Side-chain replacements in a nanobody modelled against a Chitinophaga globin

The starting design is a nanobody of 119 residues that lays its CDR3 along a strand of the target, a globin from Chitinophaga, and rests its framework against a helix and a loop. All structures and effects on binding described here are computed, and none has been measured. Residues are numbered sequentially along each chain, not by an antibody scheme.

Target sequence: MAQKETRVITVVDQKITGLPRGTYALLELYCTDLDCDCRNVYINVINQAFDAPLATISYGWEELAFYKEWMGGDDEMLAEFKGPALTTFATQSQFAQRWLEILTDILNTDVAYVNRLQQHYQLVKTSIKDKQIKK

Starting nanobody: QVKLQESGGGLVQPGESLTLSCAVSVRLNDDTRYGWYRQAPGKQREMVASIDGDGDTVYLDSVKGRFTVSRDNTKNTVKLQMNSLKPEDTAIYYCNARDKDGDNITLYWGQGTQVTVSS

Predicted structure:
Amino acid sequence: MAQKETRVITVVDQKITGLPRGTYALLELYCTDLDCDCRNVYINVINQAFDAPLATISYGWEELAFYKEWMGGDDEMLAEFKGPALTTFATQSQFAQRWLEILTDILNTDVAYVNRLQQHYQLVKTSIKDKQIKK
Amino acid sequence: QVKLQESGGGLVQPGESLTLSCAVSVRLNDDTRYGWYRQAPGKQREMVASIDGDGDTVYLDSVKGRFTVSRDNTKNTVKLQMNSLKPEDTAIYYCNARDKDGDNITLYWGQGTQVTVSS
């Protein structure tokens, strides 16, 4: 799960992509609340040449109906949480929309990556549960 | 280093067909997903169609049934057959390669070819 399971994307042509050339890490952030069945990940797009993430993207791997029943709320908030979508709570760089396009394609076509996101989510929840059971 | 060169764009009337071709500078790789993106003026770039080494395809909903992506390993080309073209299909079309090596993805794009569907 550590660094060797972190997705890395290399951009080779800035003129065509509108993205600086280089290597970007997709860092995964998961909720640690055991009472929350959110089934979601926040992905930070990181490049060491930049002080802050270039994008922060919310993604849920369940169907929209699951999130409707789970969280309720209006269609805009629901669509952002289900994603893939740029989060409104994070500052997004000028490159964020381009990263959303790339991530949306990857999330729709790379089944193994999505399965791994789900596995990482479960590992986080299991790790927290094991610590809390000791009382 | 992978280079992608698109061809086959042009001006057509609604309902007509075009075939886009993408020449790939290396042998087509089974671990690479090849595809097509498009961008119309003032709009977001969107994935149109893609195909992996197993022949598994994905299409944008609005082109499904009209567009067909294919790959020819002997000619090192990726093609997009576009039928029943509509004015909303007007865009620059970019060939794309998503080369996967474990957790590492390298993204390649071509320079693009213009498709214009007049009203």

The backbone of binder residues D103, I105 and L107 pairs with the target strand at V8 and T10. Along the target helix, binder Y37 and R98 meet D105, while R33, V58 and R98 meet T109. Just beyond it, target D110 forms a salt bridge with binder K100. Framework residues R45, W109 and Q111 reach the target loop at I16. Each variant is made from, and compared with, the working design, meaning the best design up to that point.

The first variant is D103Q, in CDR3. The aspartate forms a salt bridge with target R116 and lies against E5 and T6, while its backbone hydrogen-bonds to R7 and V8. The replacement is predicted to be neutral and is not adopted. Glutamine keeps these contacts but meets R116 through a hydrogen bond, suggesting that an uncharged polar partner can serve the arginine about as well.

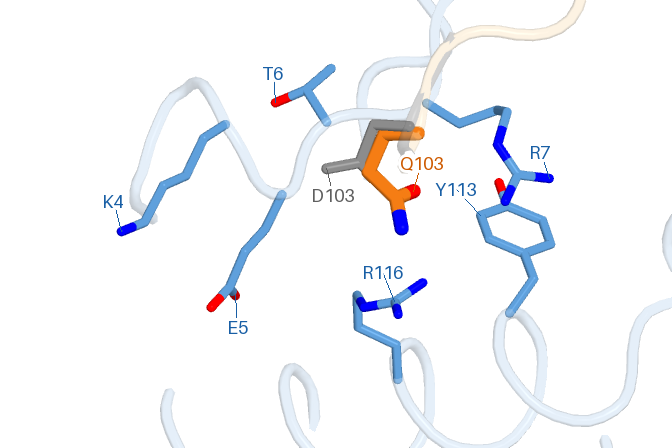
D103Q near target E5, T6, R7 and R116, with the old side chain gray, the new one orange and target residues blue. Throughout, dashed lines are the polar contacts of just the one model drawn; the text follows the consensus of the predictions, so the two can differ.

I105K alters a CDR3 isoleucine that rests on target R7 and I106 and pairs through its backbone with V8 and T10. This variant comes out far behind in the prediction, and no reliable binding arrangement emerges. Lysine probably suits the site poorly because it brings a positive charge beside R7 and removes a branched hydrophobic group favorable to strand structure.

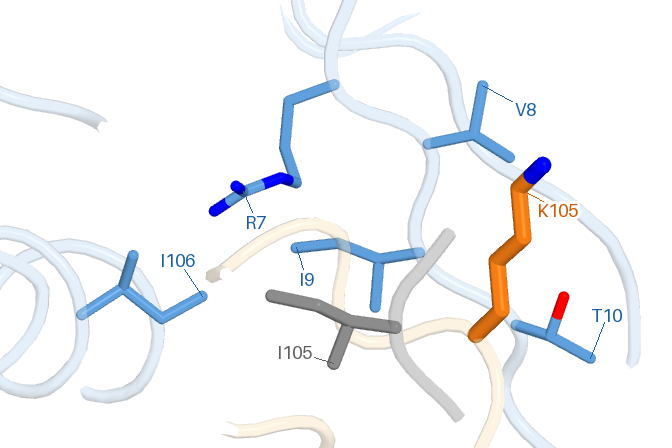
I105K laid onto the earlier pose, beside target R7, V8, I9, T10 and I106.

L107G removes the side chain of a CDR3 leucine that contacts target I9 and I102 and shares backbone hydrogen bonding with T10. The predicted effect is strongly deleterious, leaving the placement of the nanobody uncertain. Glycine could still form backbone bonds, so the likely causes are lost hydrophobic contact and a more flexible strand.

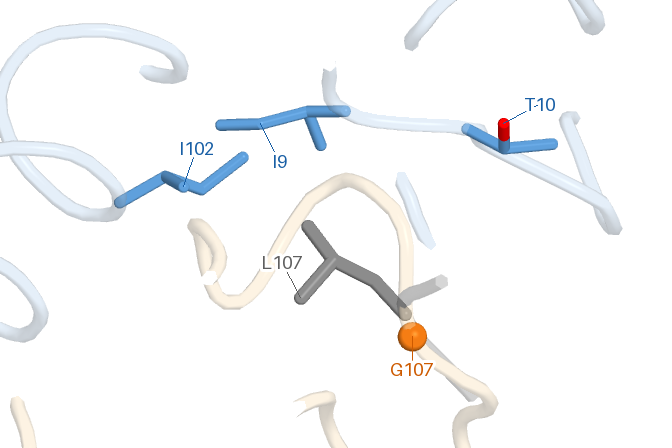
L107G laid onto the earlier pose, with target I9, T10 and I102.

In N104E, the CDR3 residue replaced only grazes target V8. The prediction is essentially level, and the working design stays. Glutamate is equally peripheral, which may explain the tolerance, although binder Q111 loses its contact with target I16 elsewhere.

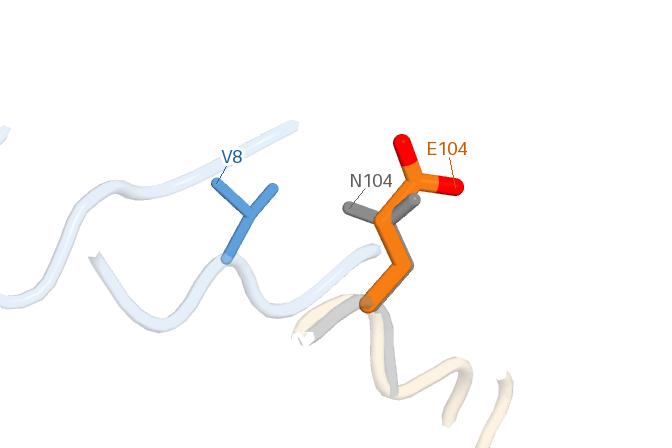
N104E next to target V8.

D103Y puts an aromatic ring in place of the aspartate paired with target R116. It comes out behind in the prediction. Tyrosine preserves the backbone bonds and lies against E5 and R116, but the salt bridge and the T6 contact are gone. Packing against the arginine appears to be an inadequate substitute for a polar bond to it.

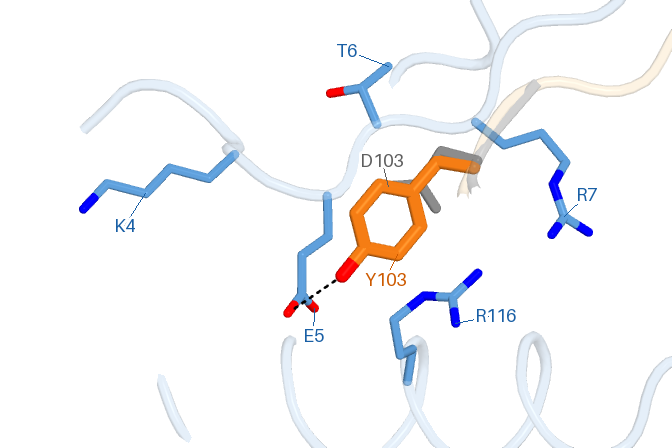
D103Y among target K4, E5, T6, R7 and R116.

D103E lengthens the same R116-bound side chain while keeping its charge. Predicted binding is about unchanged, so aspartate is retained. Glutamate holds the bridge to R116 and adds a bridge to target R7. The extra pairing brings no evident gain, perhaps because ordering a longer, more flexible side chain offsets it.

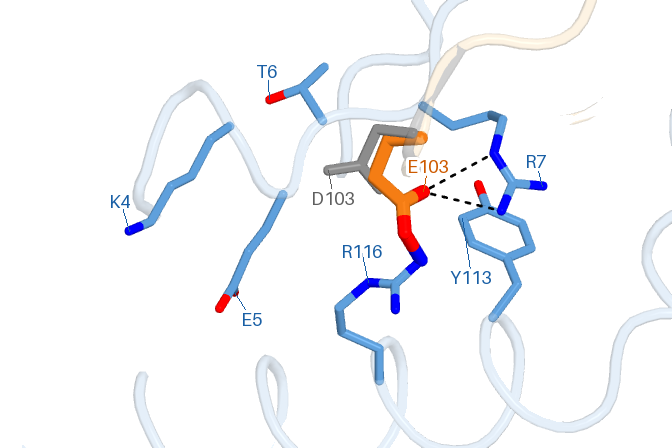
D103E with target E5, T6, R7, Y113 and R116.

V58W enlarges a CDR2 valine that sits against T109 on the target helix. The replacement is predicted to be beneficial and enters the working design. Tryptophan also rests on T109, and new contacts appear elsewhere: binder M47 meets target D105, and binder N104 hydrogen-bonds to target T10. The broad ring may cover the helix surface more fully and help seat the rest of the nanobody.

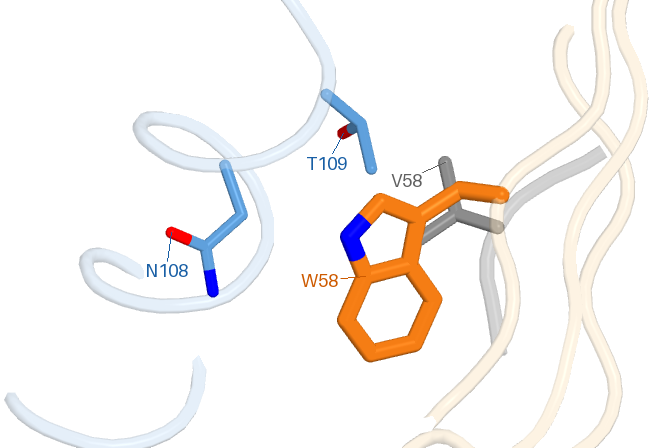
V58W beside target N108 and T109.

L107W brings the same large ring to the leucine that contacts target I9 and I102. Here the variant falls far behind in the prediction, with no dependable model of the complex. Taken with the glycine result, this suggests a space between strand and helix that needs filling but has room only for something near the size of leucine.

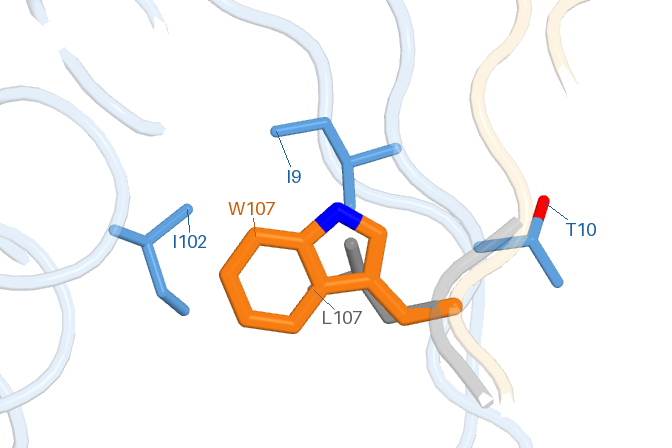
L107W with target I9, T10 and I102.

R33T shortens a CDR1 arginine that also lies against target T109. The variant comes out ahead in the prediction and becomes the working design. Threonine makes no persistent target contact, and binder Q44 loses its hydrogen bond and packing with target Q97. The contacts do not explain the gain, though removing a long, charged side chain might ease crowding around T109.

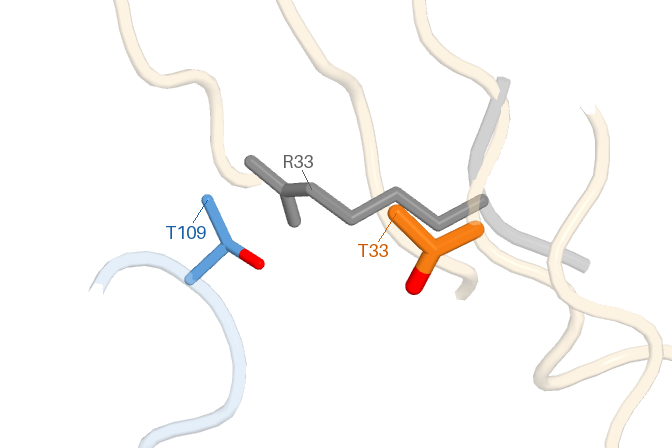
R33T near target T109.

K100L replaces the CDR3 lysine that forms a salt bridge with target D110 while lying close to the like charge of target R7. The change is predicted to be severely deleterious, and the complex is no longer modelled with confidence. Any relief of repulsion from R7 is apparently outweighed by leaving D110 without its partner.

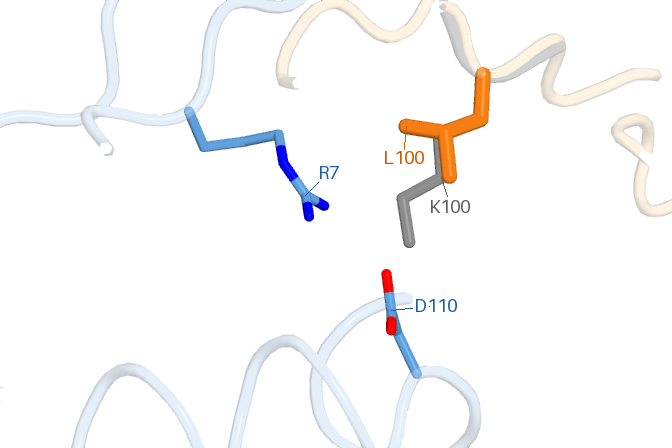
K100L with target R7 and D110.

Y108D exchanges a CDR3 tyrosine, which leans on target V12, for a small acid. This variant comes out far behind in the prediction and yields no trustworthy pose. Aspartate offers little nonpolar surface to the valine and is a poor strand former, either of which could loosen this end of CDR3.

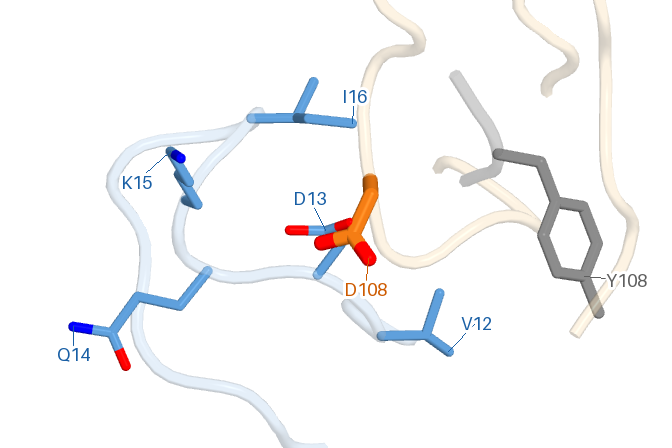
Y108D laid onto the earlier pose, alongside target V12, D13, Q14, K15 and I16.

K100E reverses the charge of the lysine between target R7 and D110. A large loss is predicted, again without a settled binding arrangement. Glutamate could in principle attract R7, but it would repel D110. Both replacements at this position point to the pairing with D110 as the more important interaction.

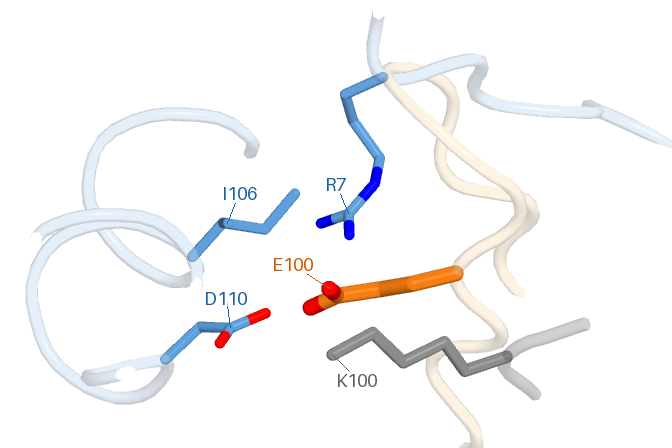
K100E laid onto the earlier pose, with target R7, I106 and D110.

D103R reverses the charge of the aspartate that, in the working design, bridges to target R116 and touches T6. The replacement is predicted to be deleterious. Arginine keeps the backbone bonds, hydrogen-bonds to the T6 backbone and lies against T6 and V8, but does not engage R116. Its new contacts seem not to repay the lost bridge and the like charge nearby.

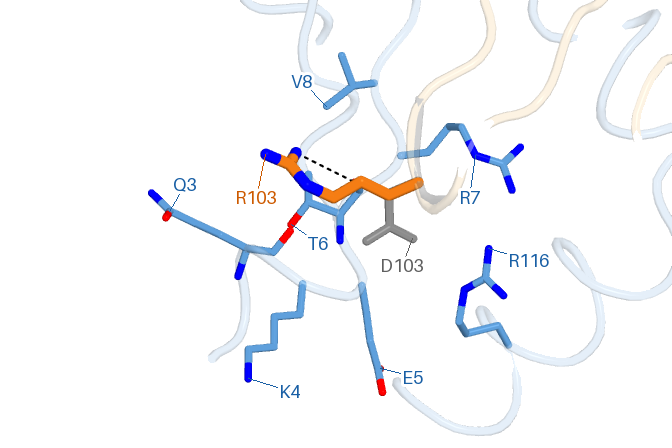
D103R among target E5, T6, R7, V8 and R116.

W58D substitutes an acid for the tryptophan resting on target T109. The prediction puts it far behind the working design. Aspartate only brushes N108 and T109. With tryptophan favored over valine, and aspartate strongly disfavored, the position appears to reward nonpolar bulk that reaches the helix.

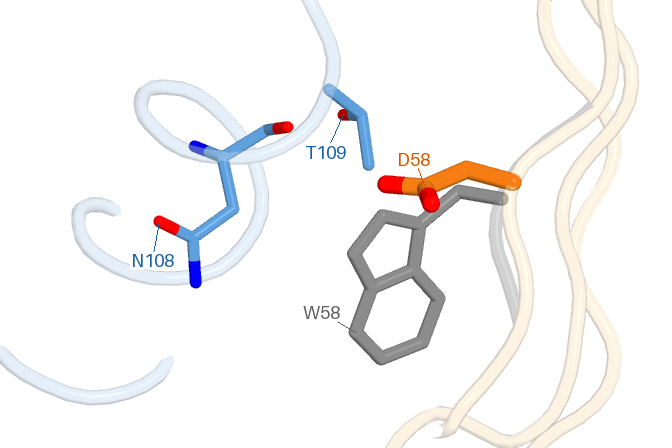
W58D beside target N108 and T109.

D103F places a wholly nonpolar ring at the aspartate bridging to target R116. It is predicted to be strongly deleterious. Like tyrosine, phenylalanine contacts E5 and R116 and retains the backbone bonds, without a polar link to the arginine. Lacking even a hydroxyl, it may suit these charged surroundings still less, although the two rings were tried in different working designs.

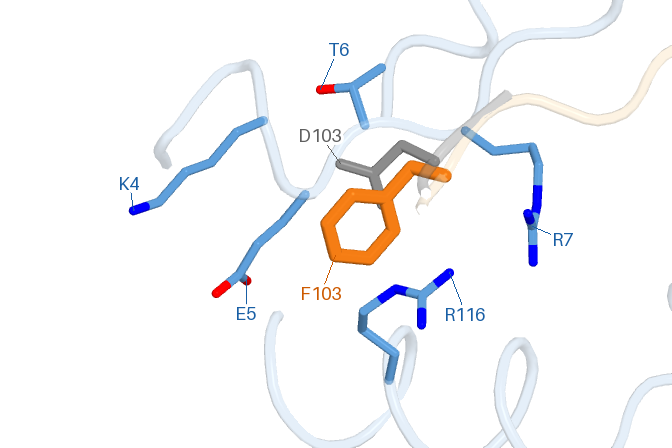
D103F among target K4, E5, T6, R7 and R116.

S50G trims a CDR2 serine that makes only glancing contact with target T109. The variant comes out behind in the prediction. Glycine has no lasting target contact, but so small a loss hardly explains the result, and added flexibility at the base of CDR2 may contribute.

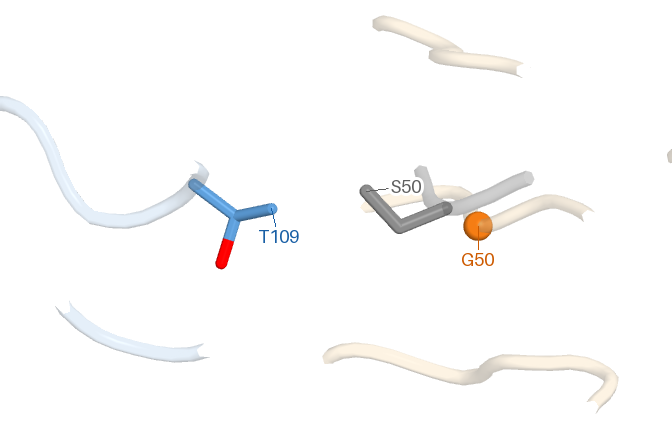
S50G near target T109.

S50Q instead extends that serine at the edge of target T109. The predicted effect is deleterious, and large. Glutamine packs against T109 and hydrogen-bonds to it, while binder R98 loses its contact with target I106. The longer side chain may disturb its neighbors, so that serine offers a better fit than either a smaller or a larger residue.

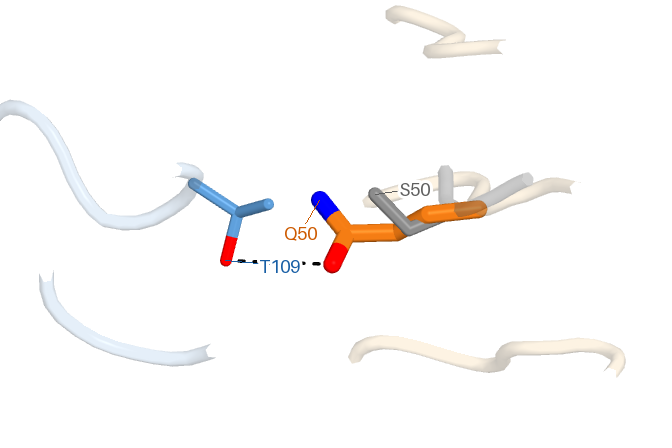
S50Q near target T109.

N29T changes a CDR1 asparagine that has no sustained contact with the target. It comes out ahead in the prediction and is carried into the working design. Threonine also stays clear of the target, while framework Y94 gains a contact with target I16. The benefit is presumably indirect, perhaps through the shape of CDR1, and the contacts do not establish its cause.

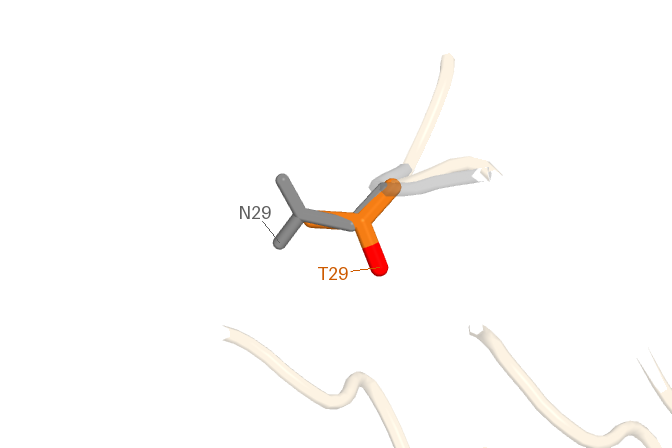
N29T, with no target residue close enough to be drawn.

The best design overall carries N29T+R33T+V58W. It comes out far ahead of the starting design in the prediction, and its interface is modelled with confidence.

Final nanobody: QVKLQESGGGLVQPGESLTLSCAVSVRLTDDTTYGWYRQAPGKQREMVASIDGDGDTWYLDSVKGRFTVSRDNTKNTVKLQMNSLKPEDTAIYYCNARDKDGDNITLYWGQGTQVTVSS

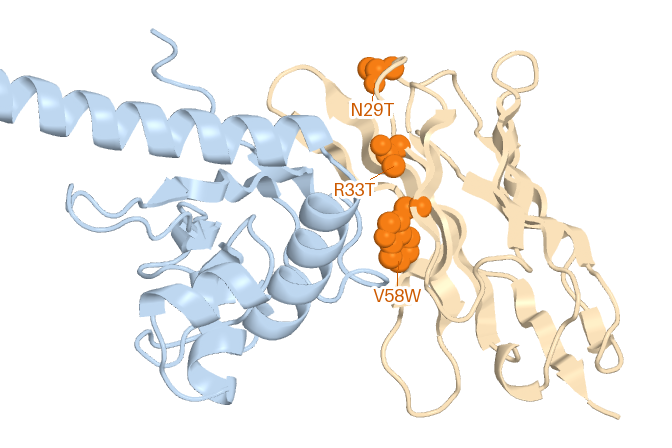
The final complex, with the target pale blue, the binder pale orange and the side chains that differ from the start as orange spheres.

For this target, the predictions favor a CDR3 that pairs with the strand at V8 and T10 and presents well-fitted hydrophobic side chains: binder I105 against target R7 and I9, L107 against I9, and Y108 against V12. Charged replacements at 105 and 108 are strongly disfavored, as are glycine and tryptophan at 107. Target D110 appears to need the positive charge of binder K100, despite the nearby R7. Opposite target R116, binder position 103 accepts aspartate, glutamate or glutamine, whereas aromatic rings and arginine are predicted to weaken binding.

On the helix, the predictions favor tryptophan at binder position 58 against target T109, with serine at 50 and threonine in place of arginine at 33. Threonine is also preferred at 29, away from the interface. Binder Y37, M47 and R98 complete the helix contact, and R45, Y94 and W109 hold target I16, though none of these was varied. The changes to avoid are an acid at 58, glycine or glutamine at 50, and the pursuit of new hydrogen bonds at the expense of existing packing or charge pairs.